Shaping a minibinder against a sulfur relay protein

The target, a TusE/DsrC/DsvC family sulfur relay protein from Desulfococcus: MATIEFKGKEFDVDEDGFITDYKQWNQEWVEYVKEQEGIDELTDEHHLVVKVLQEYYEKNGIAPMVRVLSKLTKMKLKHIYELFPSGPGKGACKMAGLPKPTGCV

The starting minibinder, 66 residues long: SRLIMRLINLMELIPDRKDKVYFILQFMMDHEELKRVGERYTDLFNNSGDVEGVLDKLERWIYRNR

Folding the sequences together gives this model.
């Protein structure tokens, strides 16, 4: 396990770079992941995906499968990859501060 | 390949055929060795919405390349 510092904030992460304590999530974490993913700017669609993921996780205790995320956001799978180049797991769930989803390596 | 065998083992645990298509496409898109194939079939699925047709094509490709 490791600790990341970004813009004066600290985050404890697993070996794949996912936050290990969801309560550490904040806007600096979002910015950190944005930079790691090479995303030029976060749009309303990015924020919607993160919000949907967090709401689902807070209600259910697990990240949604990608089909569920696609349904809830009304975004096709390809569009989610356009927003998050590393995909819904390594990209979007990571940015949302969720644990690595089921089926992600 | 080891990666394709892992995909086969995981996807065979998924009974719902629509869930299986999404899982396979995500798996392929998330692994560099399979990403080009994943993009092709993701485009096909996005354009058609044909779960059974896309799944049949995916399974044929996957088992051929194991």
């Amino acid at each position: 396990m490791a600790t990341i510092e970004f813009k004066g904030k600290e985050f404890d992460v697993d070996e794949d770079g996912f936050i290990t304590d969801y309560k550490q999530w904040n806007q600096e974490w979002v910015e950190y992941v944005k930079e790691q993913e090479g995303i030029d700017e976060l749009t309303d669609e990015h924020h919607l995906v993160v919000k949907v993921l967090q709401e689902y996780y807070e209600k259910n205790g697990i990240a949604p499968m990608v089909r569920v995320l696609s349904k809830l956001t009304k975004m096709k799978l390809k569009h989610i990859y356009e927003l998050f180049p590393s995909g819904p797991g390594k990209g979007a769930c990571k940015m949302a501060g969720l644990p690595k989803p089921t089926g992600c390596v | 390949s080891r990666l394709i065998m892992r995909l086969i083992n995981l996807m065979e645990l998924i009974p719902d055929r629509k869930d299986k298509v999404y899982f396979i496409l995500q798996f392929m898109m998330d692994h560099e060795e399979l990403k080009r194939v994943g993009e092709r079939y993701t485009d096909l699925f996005n354009n058609s919405g044909d779960v059974e047709g896309v799944l049949d094509k995916l399974e044929r490709w996957i088992y051929r390349n194991r």

The site on the target includes the nonpolar V66, L77 and P88, the aromatic Y81, and the positively charged R67, K76 and K78. The binder meets it mainly with helices 2 and 3. All structures and binding outcomes here come from computation, not from experiment.

The first trial is K18T+L25E+Q26V, all in binder helix 2. K18 lies against the like-charged target R67, L25 against target L77, and Q26 against target V66 and P88. How does this compare with the start?

Prediction: It probably underperforms, and the binder cannot be placed reliably. A charge beside the nonpolar L77 may be costly, but any of these mutations could be responsible.

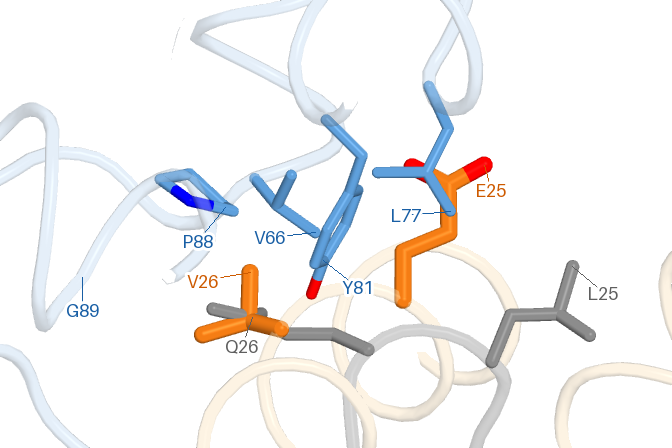
Q26V and L25E on the earlier pose near target V66, L77, Y81 and P88, with old side chains gray, new ones orange and target residues blue. The close-ups each come from a single predicted structure, whose polar contacts are dashed; the text counts only contacts that most of the models share.

Binder D30 touches and hydrogen-bonds to target Y81, while N46 in helix 3 touches target K76 and makes a backbone hydrogen bond with it. Is the D30A+N46P version a better binder?

Prediction: No, it is expected to be poorer, and its position is uncertain. Alanine has no side-chain hydrogen bond to offer and proline tends to disrupt helices, so either could hurt.

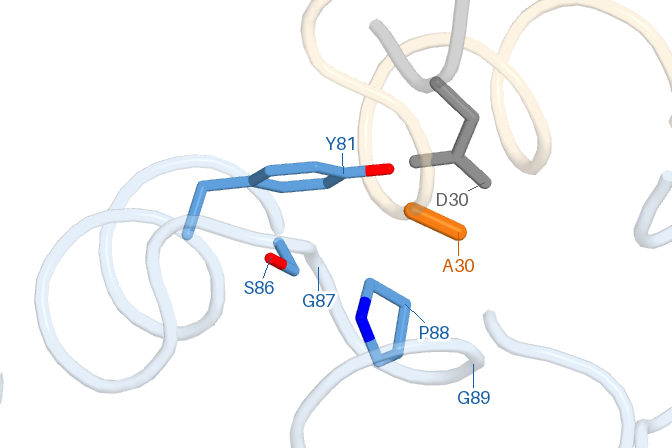
D30A on the earlier pose, near target Y81 and S86 to G89.

Binder R6 grazes target V105, D16 forms a salt bridge with target R67, and M29 rests on target Y81. Would ordering R6I+D16L+M29H give us a better binder?

Prediction: No, a worse one in the model, with no dependable pose. Losing the salt bridge or methionine's flexible fit against the ring could explain it.

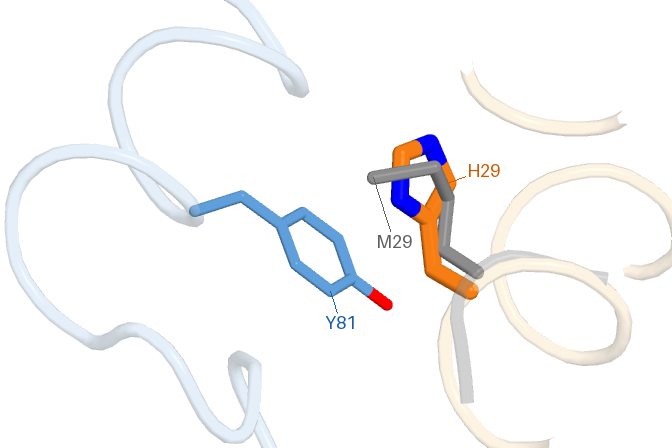
M29H on the earlier pose, beside target Y81.

Binder K18 still sits by target R67, Y22 lies on target V66 and R67, and I62 in helix 4 has no lasting target contact. Is K18E+Y22W+I62V favourable for binding?

Prediction: Yes, favourable in the model, and all three mutations carry forward. E18 replaces likely repulsion with a salt bridge to R67. The larger W22 keeps V66 and R67 and also reaches target S70 and L77, while V62 stays out of the interface. Binder L25, Q26 and H31 lose their packing against target L77, P88 and V105, respectively. Better charge pairing and broader coverage plausibly outweigh that, though their shares cannot be separated.

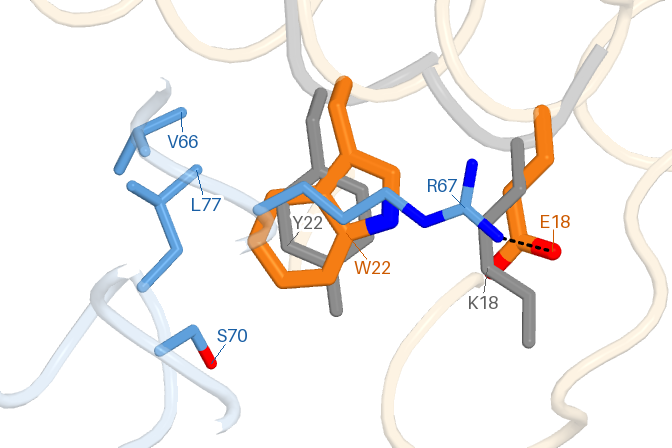
Y22W and K18E with target V66, R67, S70 and L77.

Binder Q26 now rests on target V66, and N46 on target K76. How does Q26R+N46W compare with the new best design?

Prediction: It probably underperforms by a wide margin, with no clear placement. Both side chains grow, and arginine brings positive charge to an already positive site, so crowding or repulsion may be at work.

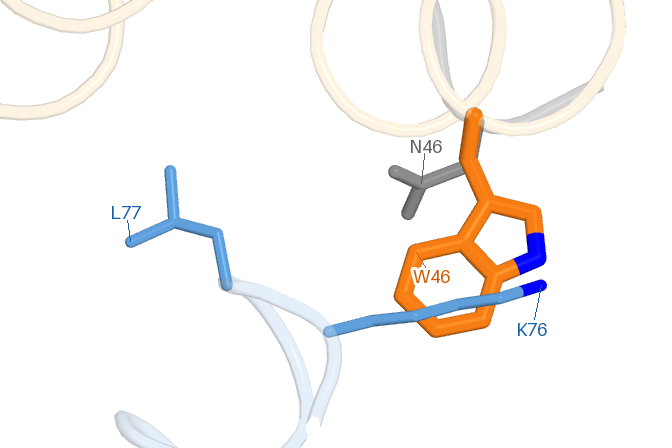
N46W on the earlier pose, near target K76 and L77.

Binder D19 forms a salt bridge with target R67, while M29 and D30 touch target Y81, D30 with a hydrogen bond. Is the D19N+M29L+D30E version a better binder?

Prediction: No, it is expected to be far poorer, and its pose is unresolved. These mutations look conservative, yet together they remove a charge facing R67 and reshape both partners of Y81, any of which might matter.

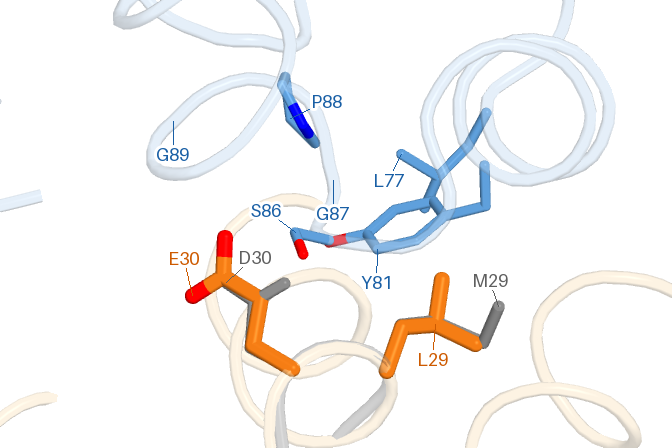
D30E and M29L on the earlier pose, near target L77, Y81 and S86 to G89.

Binder L10, in helix 1, only brushes target G103. Would ordering L10E give us a better binder?

Prediction: No, a worse one by the computation. E10 makes no persistent contact with the target. So marginal a loss explains little, and leucine may instead help support the binder's own fold.

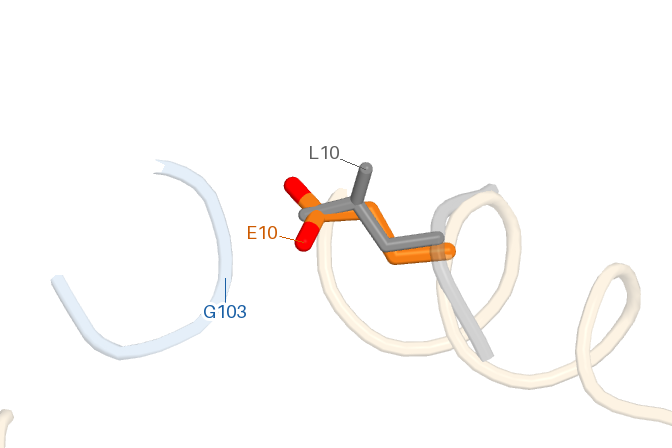
L10E near target G103.

Binder L25 now just grazes target L77, and M29 lies on target Y81. Is L25T+M29Q a favourable change?

Prediction: No, strongly unfavourable in the model, with no trustworthy placement. Both mutations make helix 2 more polar, which may suit the neighbouring leucine and tyrosine ring poorly.

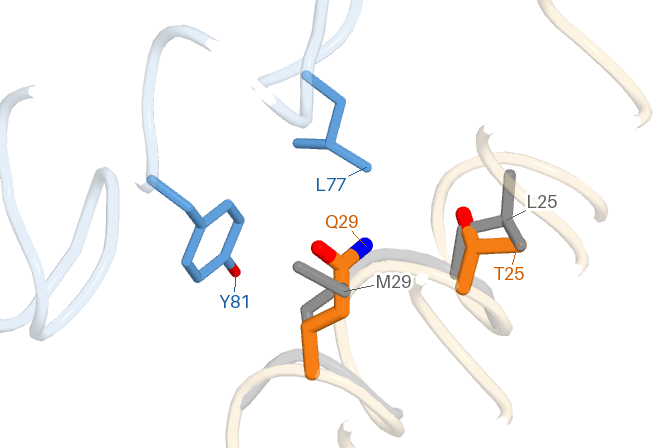
M29Q and L25T on the earlier pose, beside target L77 and Y81.

Binder F23 touches target V105, Q26 touches target V66, and N46 touches target K76. How does F23L+Q26F+N46S compare with the best design so far?

Prediction: It probably falls far short, and no convincing complex emerges. The smaller residues may lose contact, or the rigid ring at 26 may not fit.

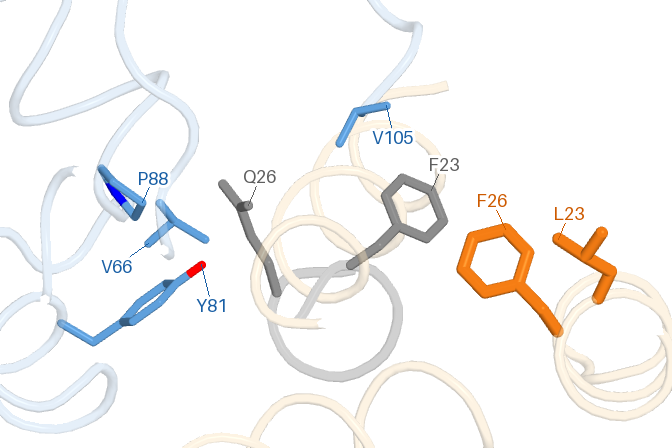
Q26F and F23L on the earlier pose, near target V66, Y81, P88 and V105.

Again take binder Q26, on target V66, this time with M29, on target Y81. Is the Q26F+M29K version a better binder?

Prediction: No, it is expected to be much poorer, with an uncertain pose. Phenylalanine at 26 is again suspect, but lysine at 29 could also be repelled by nearby target K78.

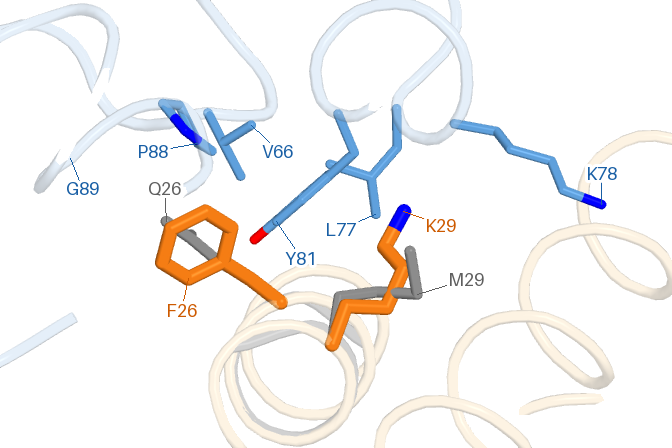
Q26F and M29K on the earlier pose, near target V66, L77, K78, Y81, P88 and G89.

Binder N46 lies against target K76. Would ordering N46L alone give us a better binder?

Prediction: No, a far worse one in the model, which finds no reliable placement. Here the cause lies at one position. Leucine is close to asparagine in size but cannot hydrogen-bond through its side chain, suggesting that this spot needs suitable polar groups.

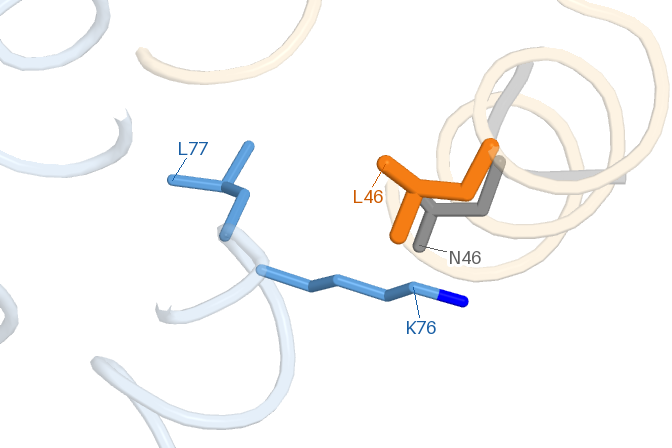
N46L on the earlier pose, beside target K76 and L77.

Binder L10 brushes target G103, D16 pairs with target R67, and M29 rests on target Y81. Is L10F+D16E+M29E favourable?

Prediction: No, it is computed to be very unfavourable, and the pose is in doubt. D16E keeps its charge, so a ring at 10 or a carboxylate at 29 seems a likelier cause, though neither is isolated.

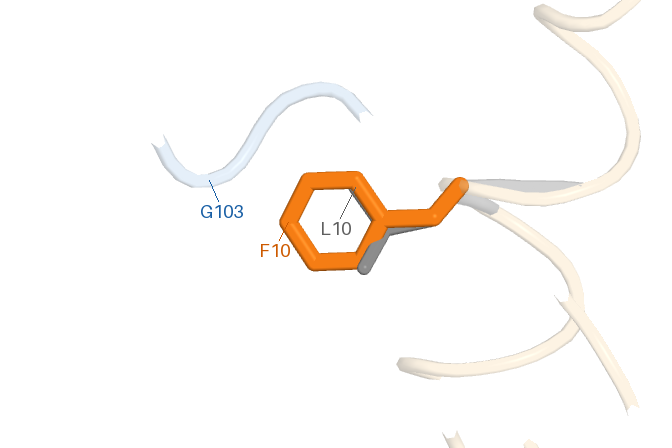
L10F on the earlier pose, near target G103.

Binder Q26 lies on target V66. How does Q26E, which keeps the shape but adds a charge, compare with the best design so far?

Prediction: It probably underperforms. E26 keeps V66, touches target P88 and adds a backbone hydrogen bond with target Y81, so the contacts do not explain the decline. Perhaps sheltering a charge among nonpolar groups costs more than they return.

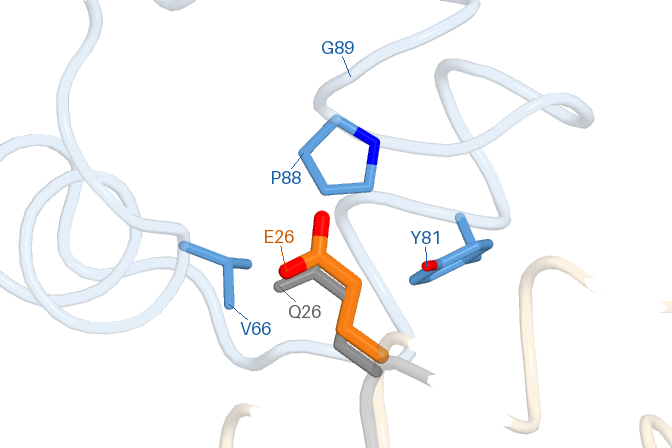
Q26E with target V66, Y81, P88 and G89.

Binder M29 and D30 both touch target Y81, and D30 hydrogen-bonds to it. Is the M29H+D30N version a better binder?

Prediction: No, it is expected to be far poorer, with no settled position. Asparagine is a weaker hydrogen-bond acceptor than aspartate, and histidine is stiffer and more polar than methionine. Either could disturb the fit around Y81.

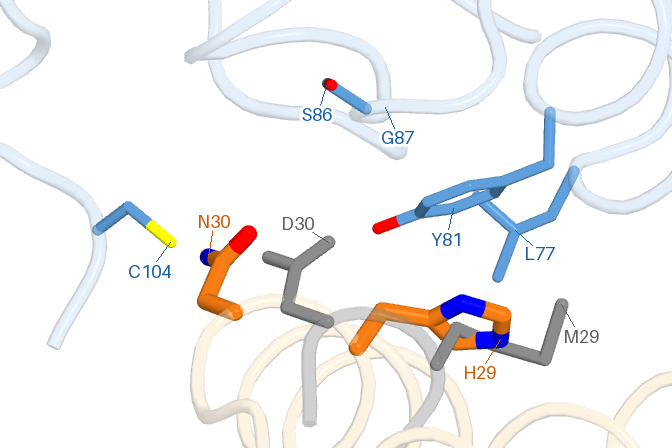
D30N and M29H on the earlier pose, near target L77, Y81, S86, G87 and C104.

Binder I4, in helix 1, has no regular target contact, while T42 in helix 3 now rests on target L77. Would ordering I4T+T42V give us a better binder?

Prediction: Yes, a better one in the model, and both mutations are kept. T4 stays clear of the target, and V42 lies against target K78. Binder L25 regains its packing on L77, and N46 its backbone hydrogen bond with K76. Swapping a hydroxyl for a methyl may suit the nonpolar stem of K78, although I4T could contribute indirectly.

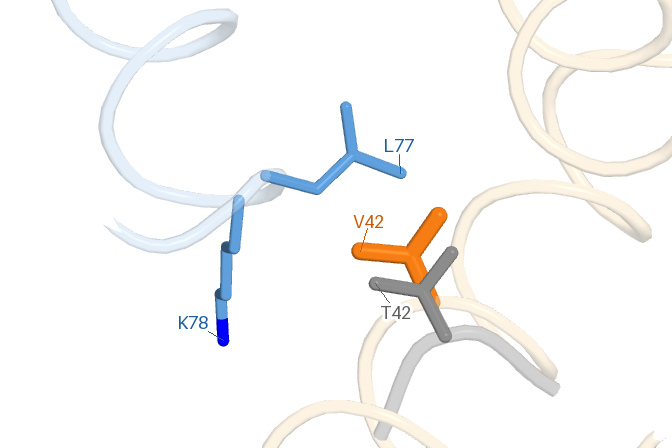
T42V with target L77 and K78.

In this design, binder N46 touches target K76 and makes that backbone hydrogen bond. Is N46E a favourable change?

Prediction: Yes, strongly favourable in the model, and it is kept. E46 still touches K76 and now hydrogen-bonds to the backbone of target L77 and K78, while binder L25 slips off L77. Glutamate probably has the reach and the acceptor oxygens to meet those backbone NH groups, with its charge welcome among lysines. Leucine, proline, tryptophan and serine all lack that combination.

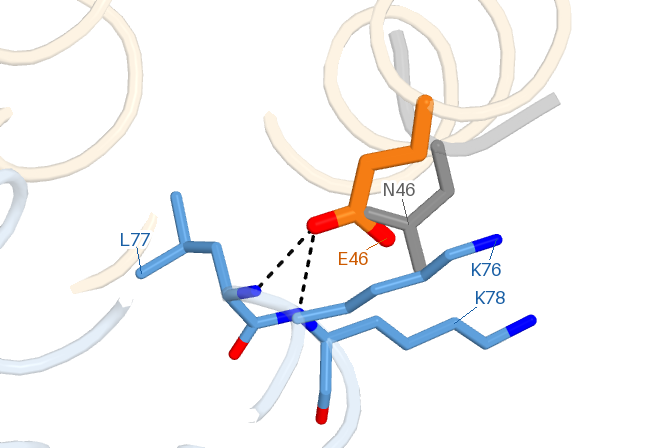
N46E with target K76, L77 and K78.

The best design overall carries I4T+K18E+Y22W+T42V+N46E+I62V. It is predicted to bind far better than the start, and its modelled interface is confident.

Its sequence: SRLTMRLINLMELIPDREDKVWFILQFMMDHEELKRVGERYVDLFENSGDVEGVLDKLERWVYRNR

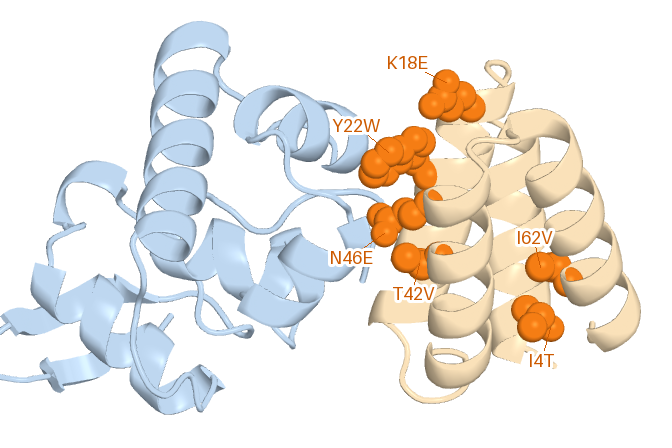
The final complex, with the target pale blue, the binder pale orange and side chains that differ from the start as orange spheres.

So what does this target want? The predictions favor acidic side chains facing its positive ones: binder D16, E18 and D19 around target R67, and D43 at target K78. The clearest single gain is glutamate at 46, against the backbone of target L77 and K78. They also favor a broad aromatic at 22, covering target V66, R67, S70 and L77, and a small nonpolar residue at 42, though both arrived with other mutations. Neutral Q26 on target V66, and M29 and D30 on target Y81, are best retained, with the caution that 29 and 30 never change alone.

The predictions argue against leucine at 46 and against glutamate at 10 or 26. Less directly, they discourage added positive charge, bulk at 26, and polar replacements at 25 and 29. Negative charge appears to help where the target offers a positive side chain or backbone NH group to receive it.